# Substitutions in a minibinder against an archaeal MCM winged-helix domain-containing protein

Target, an MCM winged-helix domain-containing protein from Archaea: MDEADFEELMRIQRMMARRVASESETDSKIKLMDIINELVTDKNKKVHKEAVLLEAQAQGMSEAEVDRVIRSLKDDHMIIEPEEGFIRRA

Starting binder: MRRRRLRKNLKVAERGIRIIGQAIEKLERENKNGSPEIRAFIRQLKRLFFQLIAYRKELQRQLAQ

Predicted complex (target, then binder):
């Protein structure tokens, strides 16, 4: 990244930082992505959605919250459901 | 003028998402058991990454109007 692009990104980040309302949603997305990354192996890139749910619940997320964050991560193009009941990184 | 500015900002957001995403991937790969300081830095990059995604979604929404 050159210096001009970096300065523009930092200006945008400062502008975005004034929108504090999304911090909880961001934390939930990071948590769920970290869970998915821990469950993925070199041999098996697909993970059971139920395994993600169980681990997320162990970390304090409700089932409704997990479902909502999964949908949001799909909207972000961070994950896909290649078949029913499975998640993989996009 | 407004649409041109939106498209410019959208391109910057898309570039930032790609660059920050690649940096996170590299840092996690190189620092699997990184110090608390390294893990905190990676977490801040992850926050920026999702903020840029949210910004891109808003720019796309405004361009669709």
């Amino acid at each position: 990244m050159d210096e001009a692009d970096f300065e523009e990104l930092m200006r945008i980040q400062r502008m975005m930082a004034r929108r504090v309302a999304s911090e909880s949603e961001t934390d939930s997305k990071i948590k769920l992505m970290d869970i998915i990354n821990e469950l993925v192996t070199d041999k098996n890139k697909k993970v059971h959605k139920e395994a993600v749910l169980l681990e997320a619940q162990a970390q304090g997320m409700s089932e409704a919250e997990v479902d909502r964050v999964i949908r949001s991560l799909k909207d972000d193009h961070m994950i896909i459901e290649p078949e029913e009941g499975f998640i993989r990184r996009a | 003028m407004r649409r041109r500015r939106l498209r410019k900002n959208l391109k910057v957001a898309e570039r930032g998402i790609r660059i920050i995403g690649q940096a996170i991937e590299k840092l996690e790969r190189e620092n699997k058991n990184g110090s608390p300081e390294i893990r905190a830095f990676i977490r801040q990059l992850k926050r920026l990454f999702f903020q840029l995604i949210a910004y891109r979604k808003e720019l796309q929404r405004q361009l669709a109007q």

Every structure and outcome here was computed, and none was measured at the bench.

## R47->E

Carrying R47->E, the binder was predicted to bind worse than the starting baseline. On the binder's second helix, R47 had formed salt bridges with target E23 and D27 and leaned against T26. Glutamate gave these up and put a negative charge beside D27, probably turning attraction into repulsion.

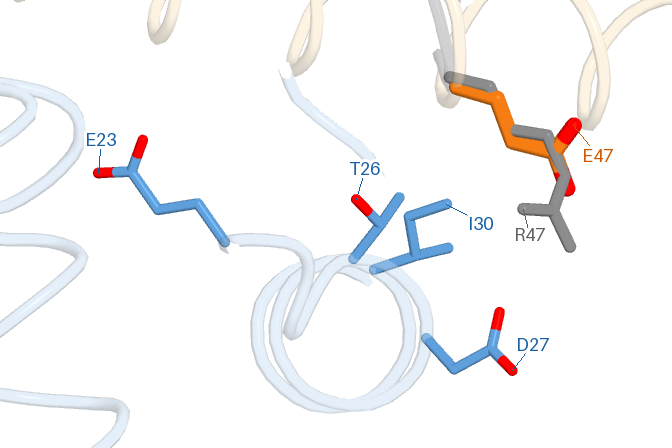
R47->E near target E23, T26 and D27, with the old side chain gray, the new one orange and target residues blue. In every panel, a dashed line is a polar contact in that particular model; the text counts only contacts that most of the models share.

## R15->N + L52->E

The R15->N + L52->E variant was expected to bind about as strongly as the baseline, and was not kept. Position 15, on the first helix, lost its salt bridge to target D5. Position 52, on the second, traded a faint touch on target L9 and I12 for a salt bridge to R18. The binder moved, and gains and losses may have cancelled.

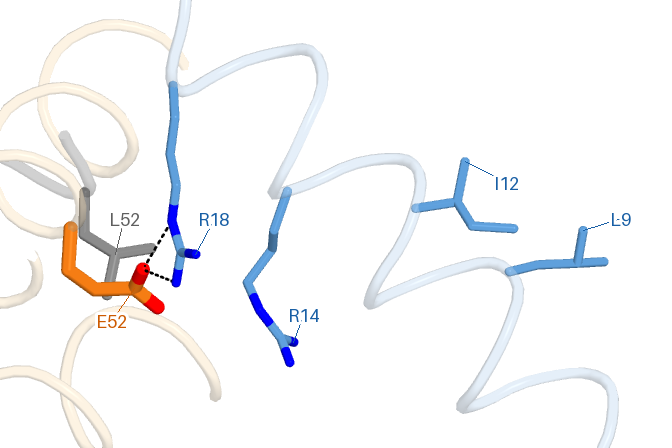
L52->E with target L9, I12, R14 and R18.

## Y55->M + R56->N

As a result of Y55->M + R56->N, predicted affinity rose, and this mutant became the baseline. The flexible methionine kept the tyrosine's nonpolar contact with target I12 and M16, though not M15. Position 56 went from grazing target D76 to having no lasting partner. These contacts did not explain the gain, and neither substitution was tested alone.

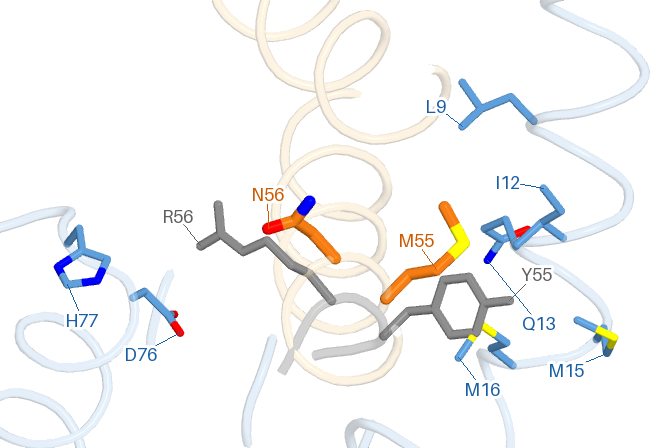
Y55->M + R56->N with target residues including I12, M15, M16 and D76.

## G16->N

Honestly, the G16->N mutant looked like a step backward in the model. The first-helix glycine had only brushed target L9, whereas asparagine rested against M1 and L9. Binder R47 meanwhile lost touch with target T26. A polar amide may have been a poor match for those nonpolar neighbors in this arrangement.

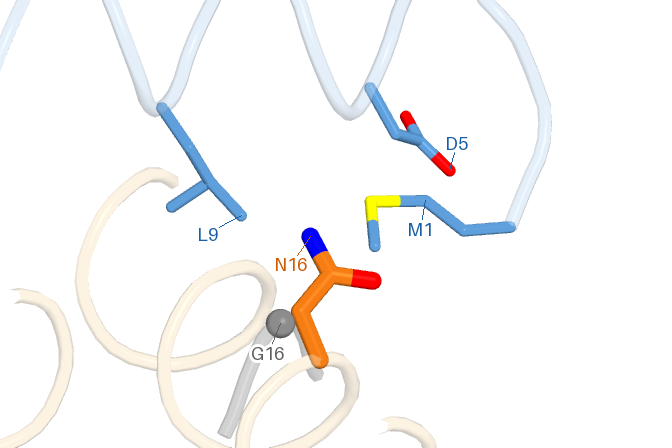
G16->N with target M1, D5 and L9.

## V12->Q + G16->N

With V12->Q + G16->N, the binder was computed to bind far worse than the baseline. Position 12 had no stable contact before or after, and N16 found none either. Binder K57 gained contact with target D76, but binder R15 lost its salt bridge to target D5, suggesting a looser first helix.

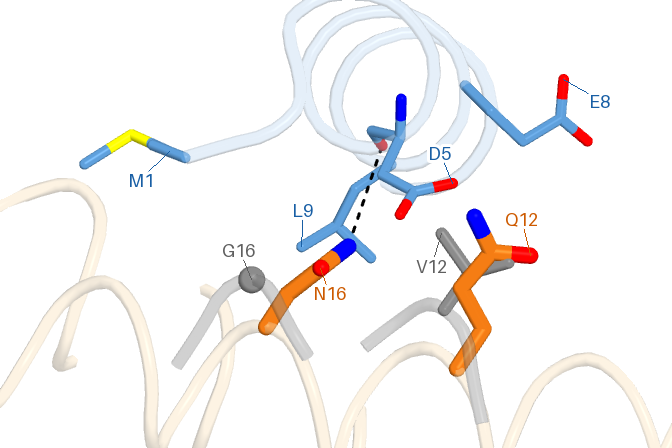
V12->Q + G16->N with target M1, D5, E8 and L9.

## R43->Y

The R43->Y variant was predicted to bind more strongly and became the baseline. On the second helix, the arginine's salt bridge to target D27 gave way to a hydrogen bond, while the tyrosine also lay against target I30. Binder L48 gained contact with target M10. Tyrosine probably suited this spot because its hydroxyl and ring can serve an acid and a hydrophobic neighbor together.

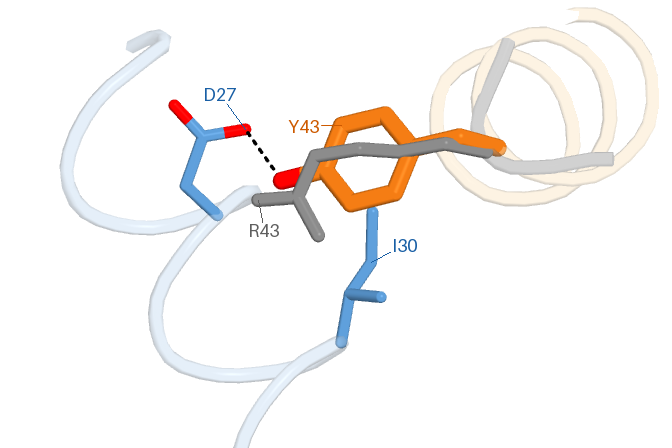
R43->Y with target D27 and I30.

## Q51->N

After Q51->N, modelled affinity was essentially unchanged, and the baseline stayed. The shorter amide lost the glutamine's hydrogen bond to target Q13 and only skimmed Q13, V20 and T26. That bond apparently contributed little here.

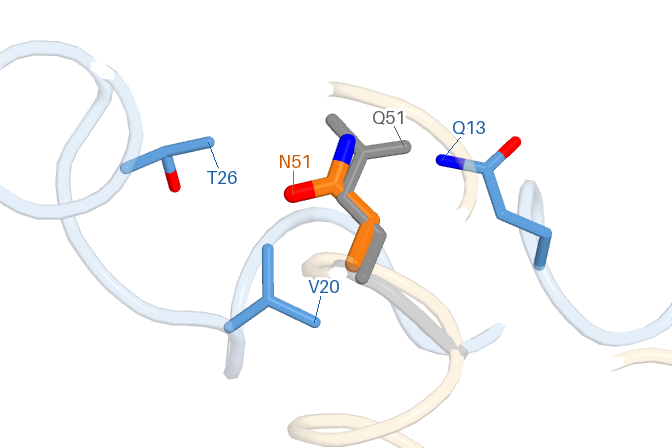
Q51->N with target Q13, V20 and T26.

## I19->V + R47->S + L52->N + L59->M

The I19->V + R47->S + L52->N + L59->M mutant looked like a setback in the prediction. Serine was too short and uncharged to keep the salt bridges to target E23 and D27. Binder positions 19, 52 and 59 lost their hold on target M1, L9 and M16, respectively. New contacts, including binder Q51 with target A21, apparently did not compensate. The loss fitted the R47->E result, but could not be assigned to one substitution.

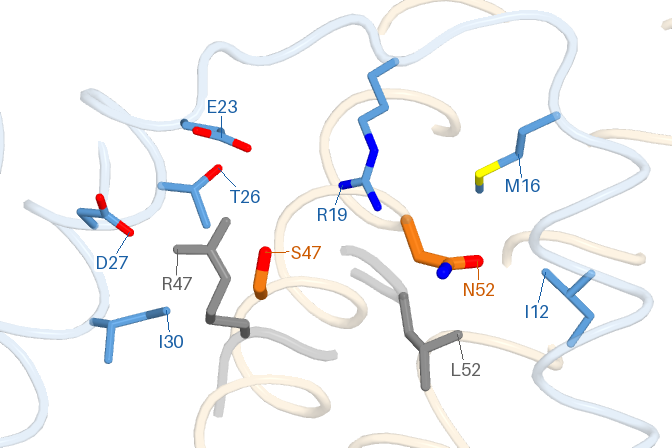
R47->S and L52->N with target residues including I12, E23, T26 and D27.

## V12->Q + G16->N + Q51->N + M55->Y

Carrying V12->Q + G16->N + Q51->N + M55->Y, the binder was predicted to bind better, and all four substitutions entered the baseline. Binder Q12 met target L9 and Q13, where valine had met L9 and I12, and binder N16 reached target M10. Binder N51 exchanged the hydrogen bond to target Q13 for one to T26 and nestled against A17 and A21. The restored binder Y55 covered target Q13, M16 and A17 instead of I12 and M16.

The first pair had fared far worse by itself, and Q51->N had been neutral. Together, the four seemed to favor a different fit along the target helix, so their value probably depended on context.

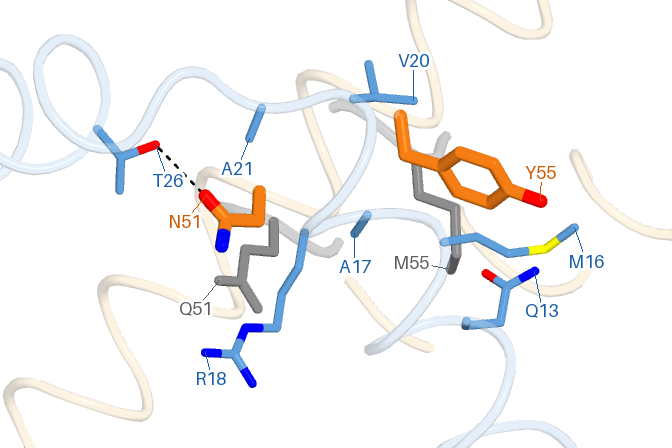
M55->Y and Q51->N with target Q13, M16, A17, A21 and T26.

## A13->F + R47->Q + F50->M + N51->H

The A13->F + R47->Q + F50->M + N51->H variant was expected to bind far less strongly, and the model could not place it reliably. The substitutions removed the charge facing target E23 and D27, the ring against K29, I30, L73 and M78, and the amide bonded to T26. They also added bulk where the binder backbone had bonded to target Q13. Any of these could have contributed.

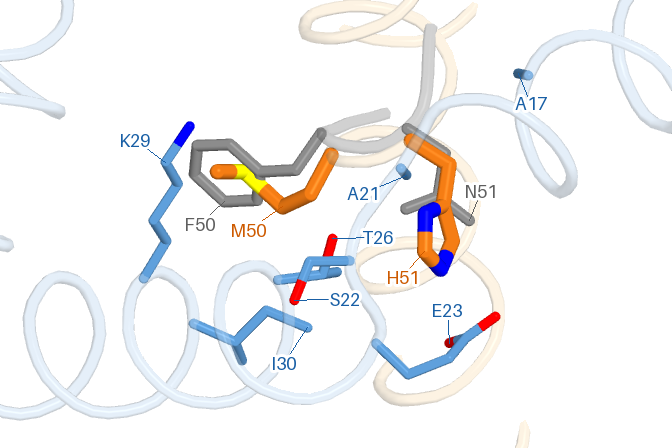
F50->M and N51->H, laid onto the earlier design's pose, with target A17, A21, T26, K29 and I30.

## E28->Y + F49->W

As a result of E28->Y + F49->W, computed affinity fell sharply. Tyrosine removed a negative charge near target D34 but found no partner, and tryptophan touched target M78 just as phenylalanine had. Relieving a repulsion would ordinarily help, so the contacts left this loss unexplained.

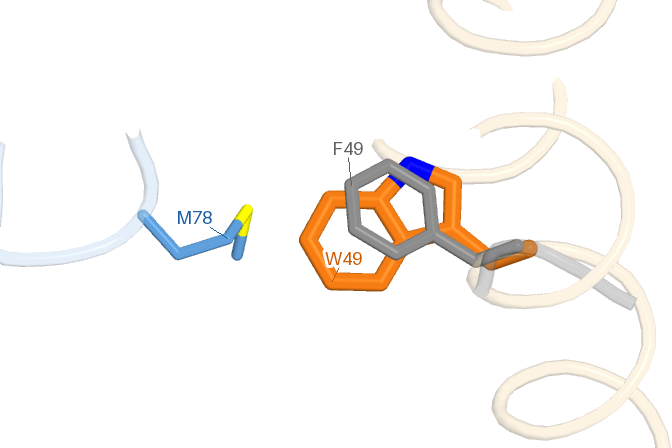
F49->W with target M78.

## K46->R

Frankly, the K46->R mutant looked like a large step backward in the model. Like lysine, arginine lay along target I30 and formed a salt bridge with D34, and binder E28 no longer sat near that acid. Nothing in these contacts accounted for the drop, though the broader guanidinium group may have fitted less well.

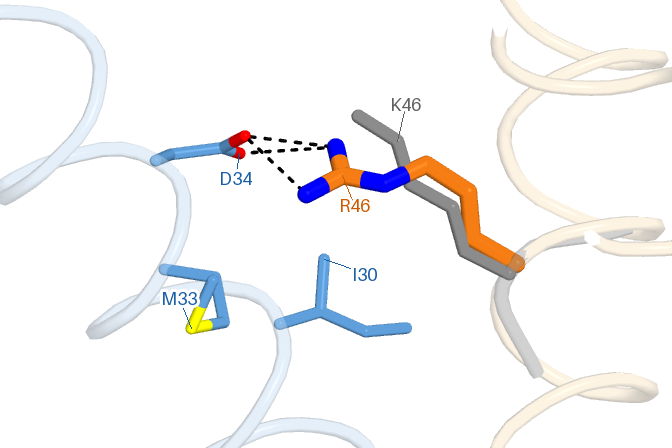
K46->R with target I30, M33 and D34.

## Q12->I + R15->K + E28->D + K46->R

With Q12->I + R15->K + E28->D + K46->R, the binder was predicted to bind far worse, and its placement was uncertain. Three substitutions preserved charge, while isoleucine replaced the glutamine that had rested on target L9 and Q13. K46->R had been costly alone and may have been so again.

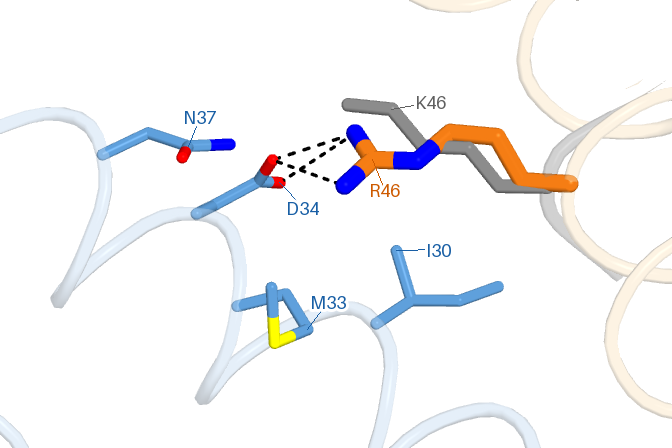
K46->R with target I30, M33, D34 and N37.

## K46->I + F50->L

The K46->I + F50->L variant was computed to bind much less strongly, with no dependable docked arrangement. Isoleucine could not replace the lysine's salt bridge to target D34, and leucine offered less surface than phenylalanine to target K29, I30, L73 and M78. Their separate costs were unknown.

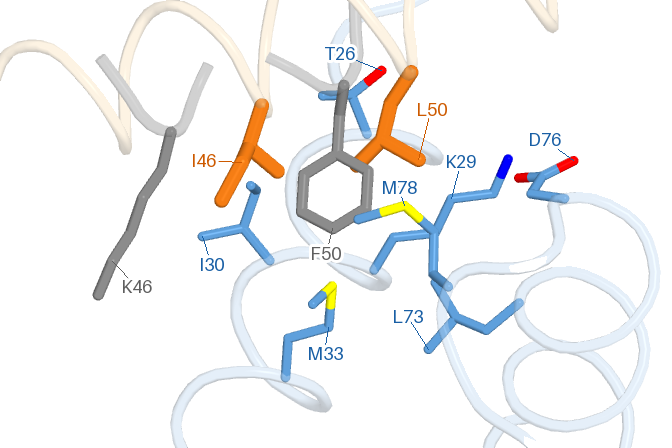
F50->L and K46->I with target residues including K29, I30, L73 and M78.

## A13->E + I53->V

Following A13->E + I53->V, much predicted affinity was lost. Valine kept the isoleucine's contact with target D76. Position 13, however, lost its backbone hydrogen bond to target Q13, and the glutamate only grazed target M16. The binder shifted, with its Q12 leaving target L9 and Q13 and its N16 leaving M10. Crowding at position 13 was a plausible but unisolated cause.

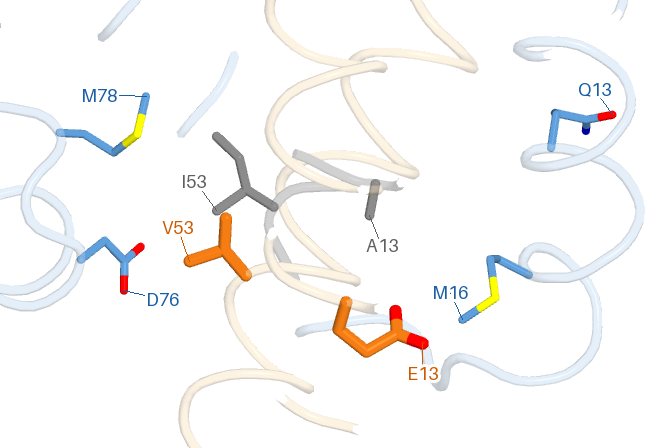
I53->V and A13->E with target Q13, M16, D76 and M78.

## N56->K

The N56->K mutant looked like an improvement in the prediction and became the baseline. Neither residue held a persistent target contact, so the interface gave no direct explanation. Lysine favors helices more than asparagine does, which may have steadied the second helix.

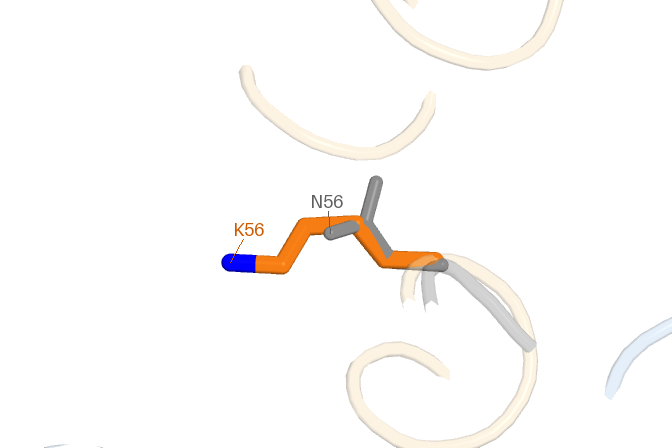
N56->K, with no target residue close enough to be drawn.

## F50->I

Carrying F50->I, the binder was expected to bind far worse than the baseline. Isoleucine kept target K29 and M78 and picked up T26, but lost I30 and L73. The binder settled differently, and its N9, Q12 and A13 all lost target Q13. The smaller, branched side chain probably could not fill the ring's place, with effects reaching the other helix.

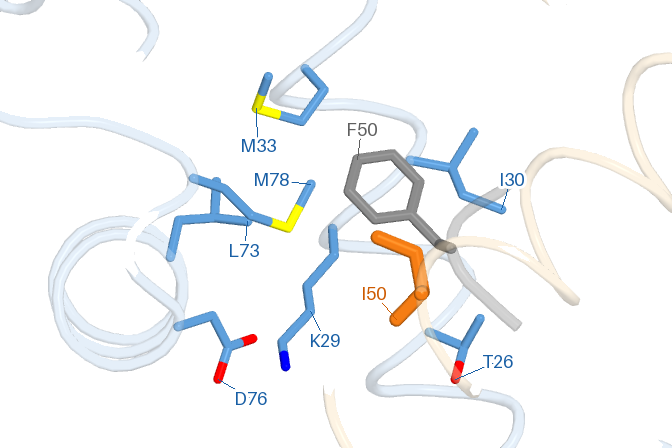
F50->I with target T26, K29, I30, L73 and M78.

## L52->F

The L52->F variant was predicted to bind far less strongly. Leucine had sat against target Q13, whereas phenylalanine met target I12 in a displaced complex. Binder N9, Q12 and A13 again lost target Q13, suggesting that the ring was too bulky for the existing fit.

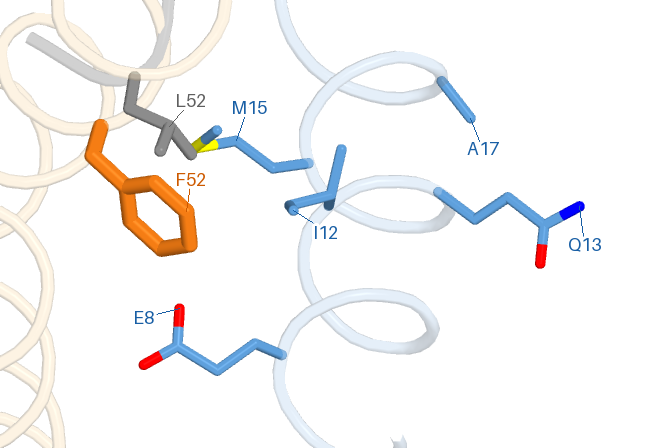
L52->F with target residues including I12 and Q13.

## N16->M

As a result of N16->M, modelled affinity dropped steeply. Asparagine had touched target M10 and hydrogen-bonded to Q13. Methionine, unable to supply that bond, turned to target E8, L9 and I12 as the binder moved. Binder L48 and L52 gained nonpolar contacts, but these apparently did not repay the loss of the first helix's bonds to target Q13.

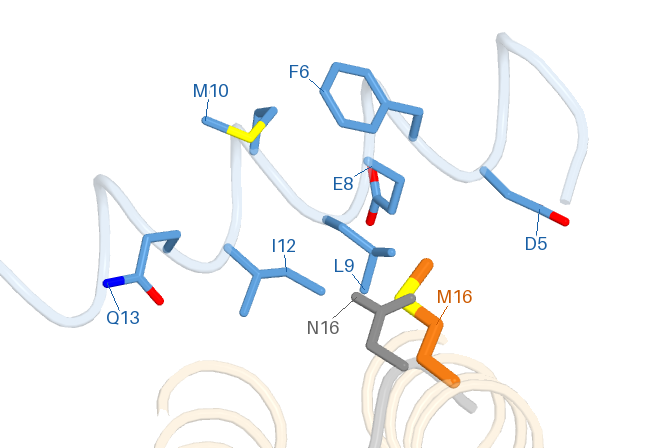
N16->M with target E8, L9, M10, I12 and Q13.

## What the predictions favor against this target

The best design was the baseline set by N56->K: MRRRRLRKNLKQAERNIRIIGQAIEKLERENKNGSPEIRAFIYQLKRLFFNLIAYKKELQRQLAQ

It carried V12->Q + G16->N + R43->Y + Q51->N + R56->K relative to the start, with Y55 restored. It was predicted to bind far better than the starting binder, with a confidently modelled interface.

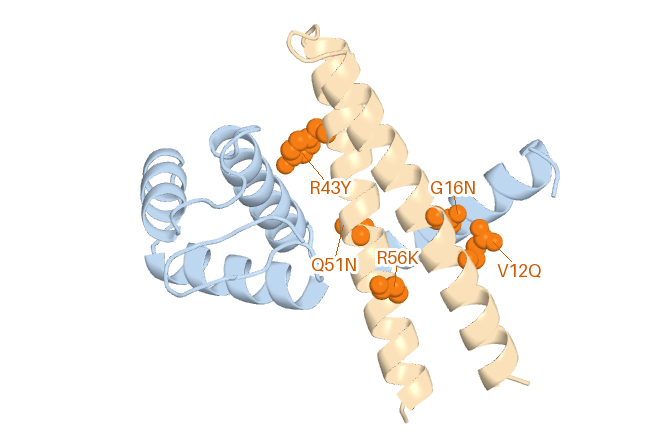
The final complex, with the target pale blue, the binder pale orange and side chains that differ from the start as orange spheres.

On the binder's second helix, the predictions favored an aromatic F50 against target K29, I30, L73 and M78. Around it, they favored R47 facing target E23 and D27, Y43 spanning D27 and I30, and lysine specifically at position 46 beside D34. Binder K57 paired with target D75 and D76, though it was never varied, and lysine beat asparagine at position 56 without a direct contact.

In the final fit, the binder's first helix gathered around target Q13, with backbone hydrogen bonds from N9 and A13, a side-chain bond from N16, and Q12 alongside. The predictions favored keeping Q12, N16, N51 and Y55 as a set, with N51 bonded to target T26 and Y55 over target Q13, M16 and A17.

They disfavored an acid at binder position 47, smaller residues at 50, phenylalanine at 52, methionine at 16 and, less certainly, anything large at 13. New hydrophobic contacts did not make up for displacing the binder from target Q13.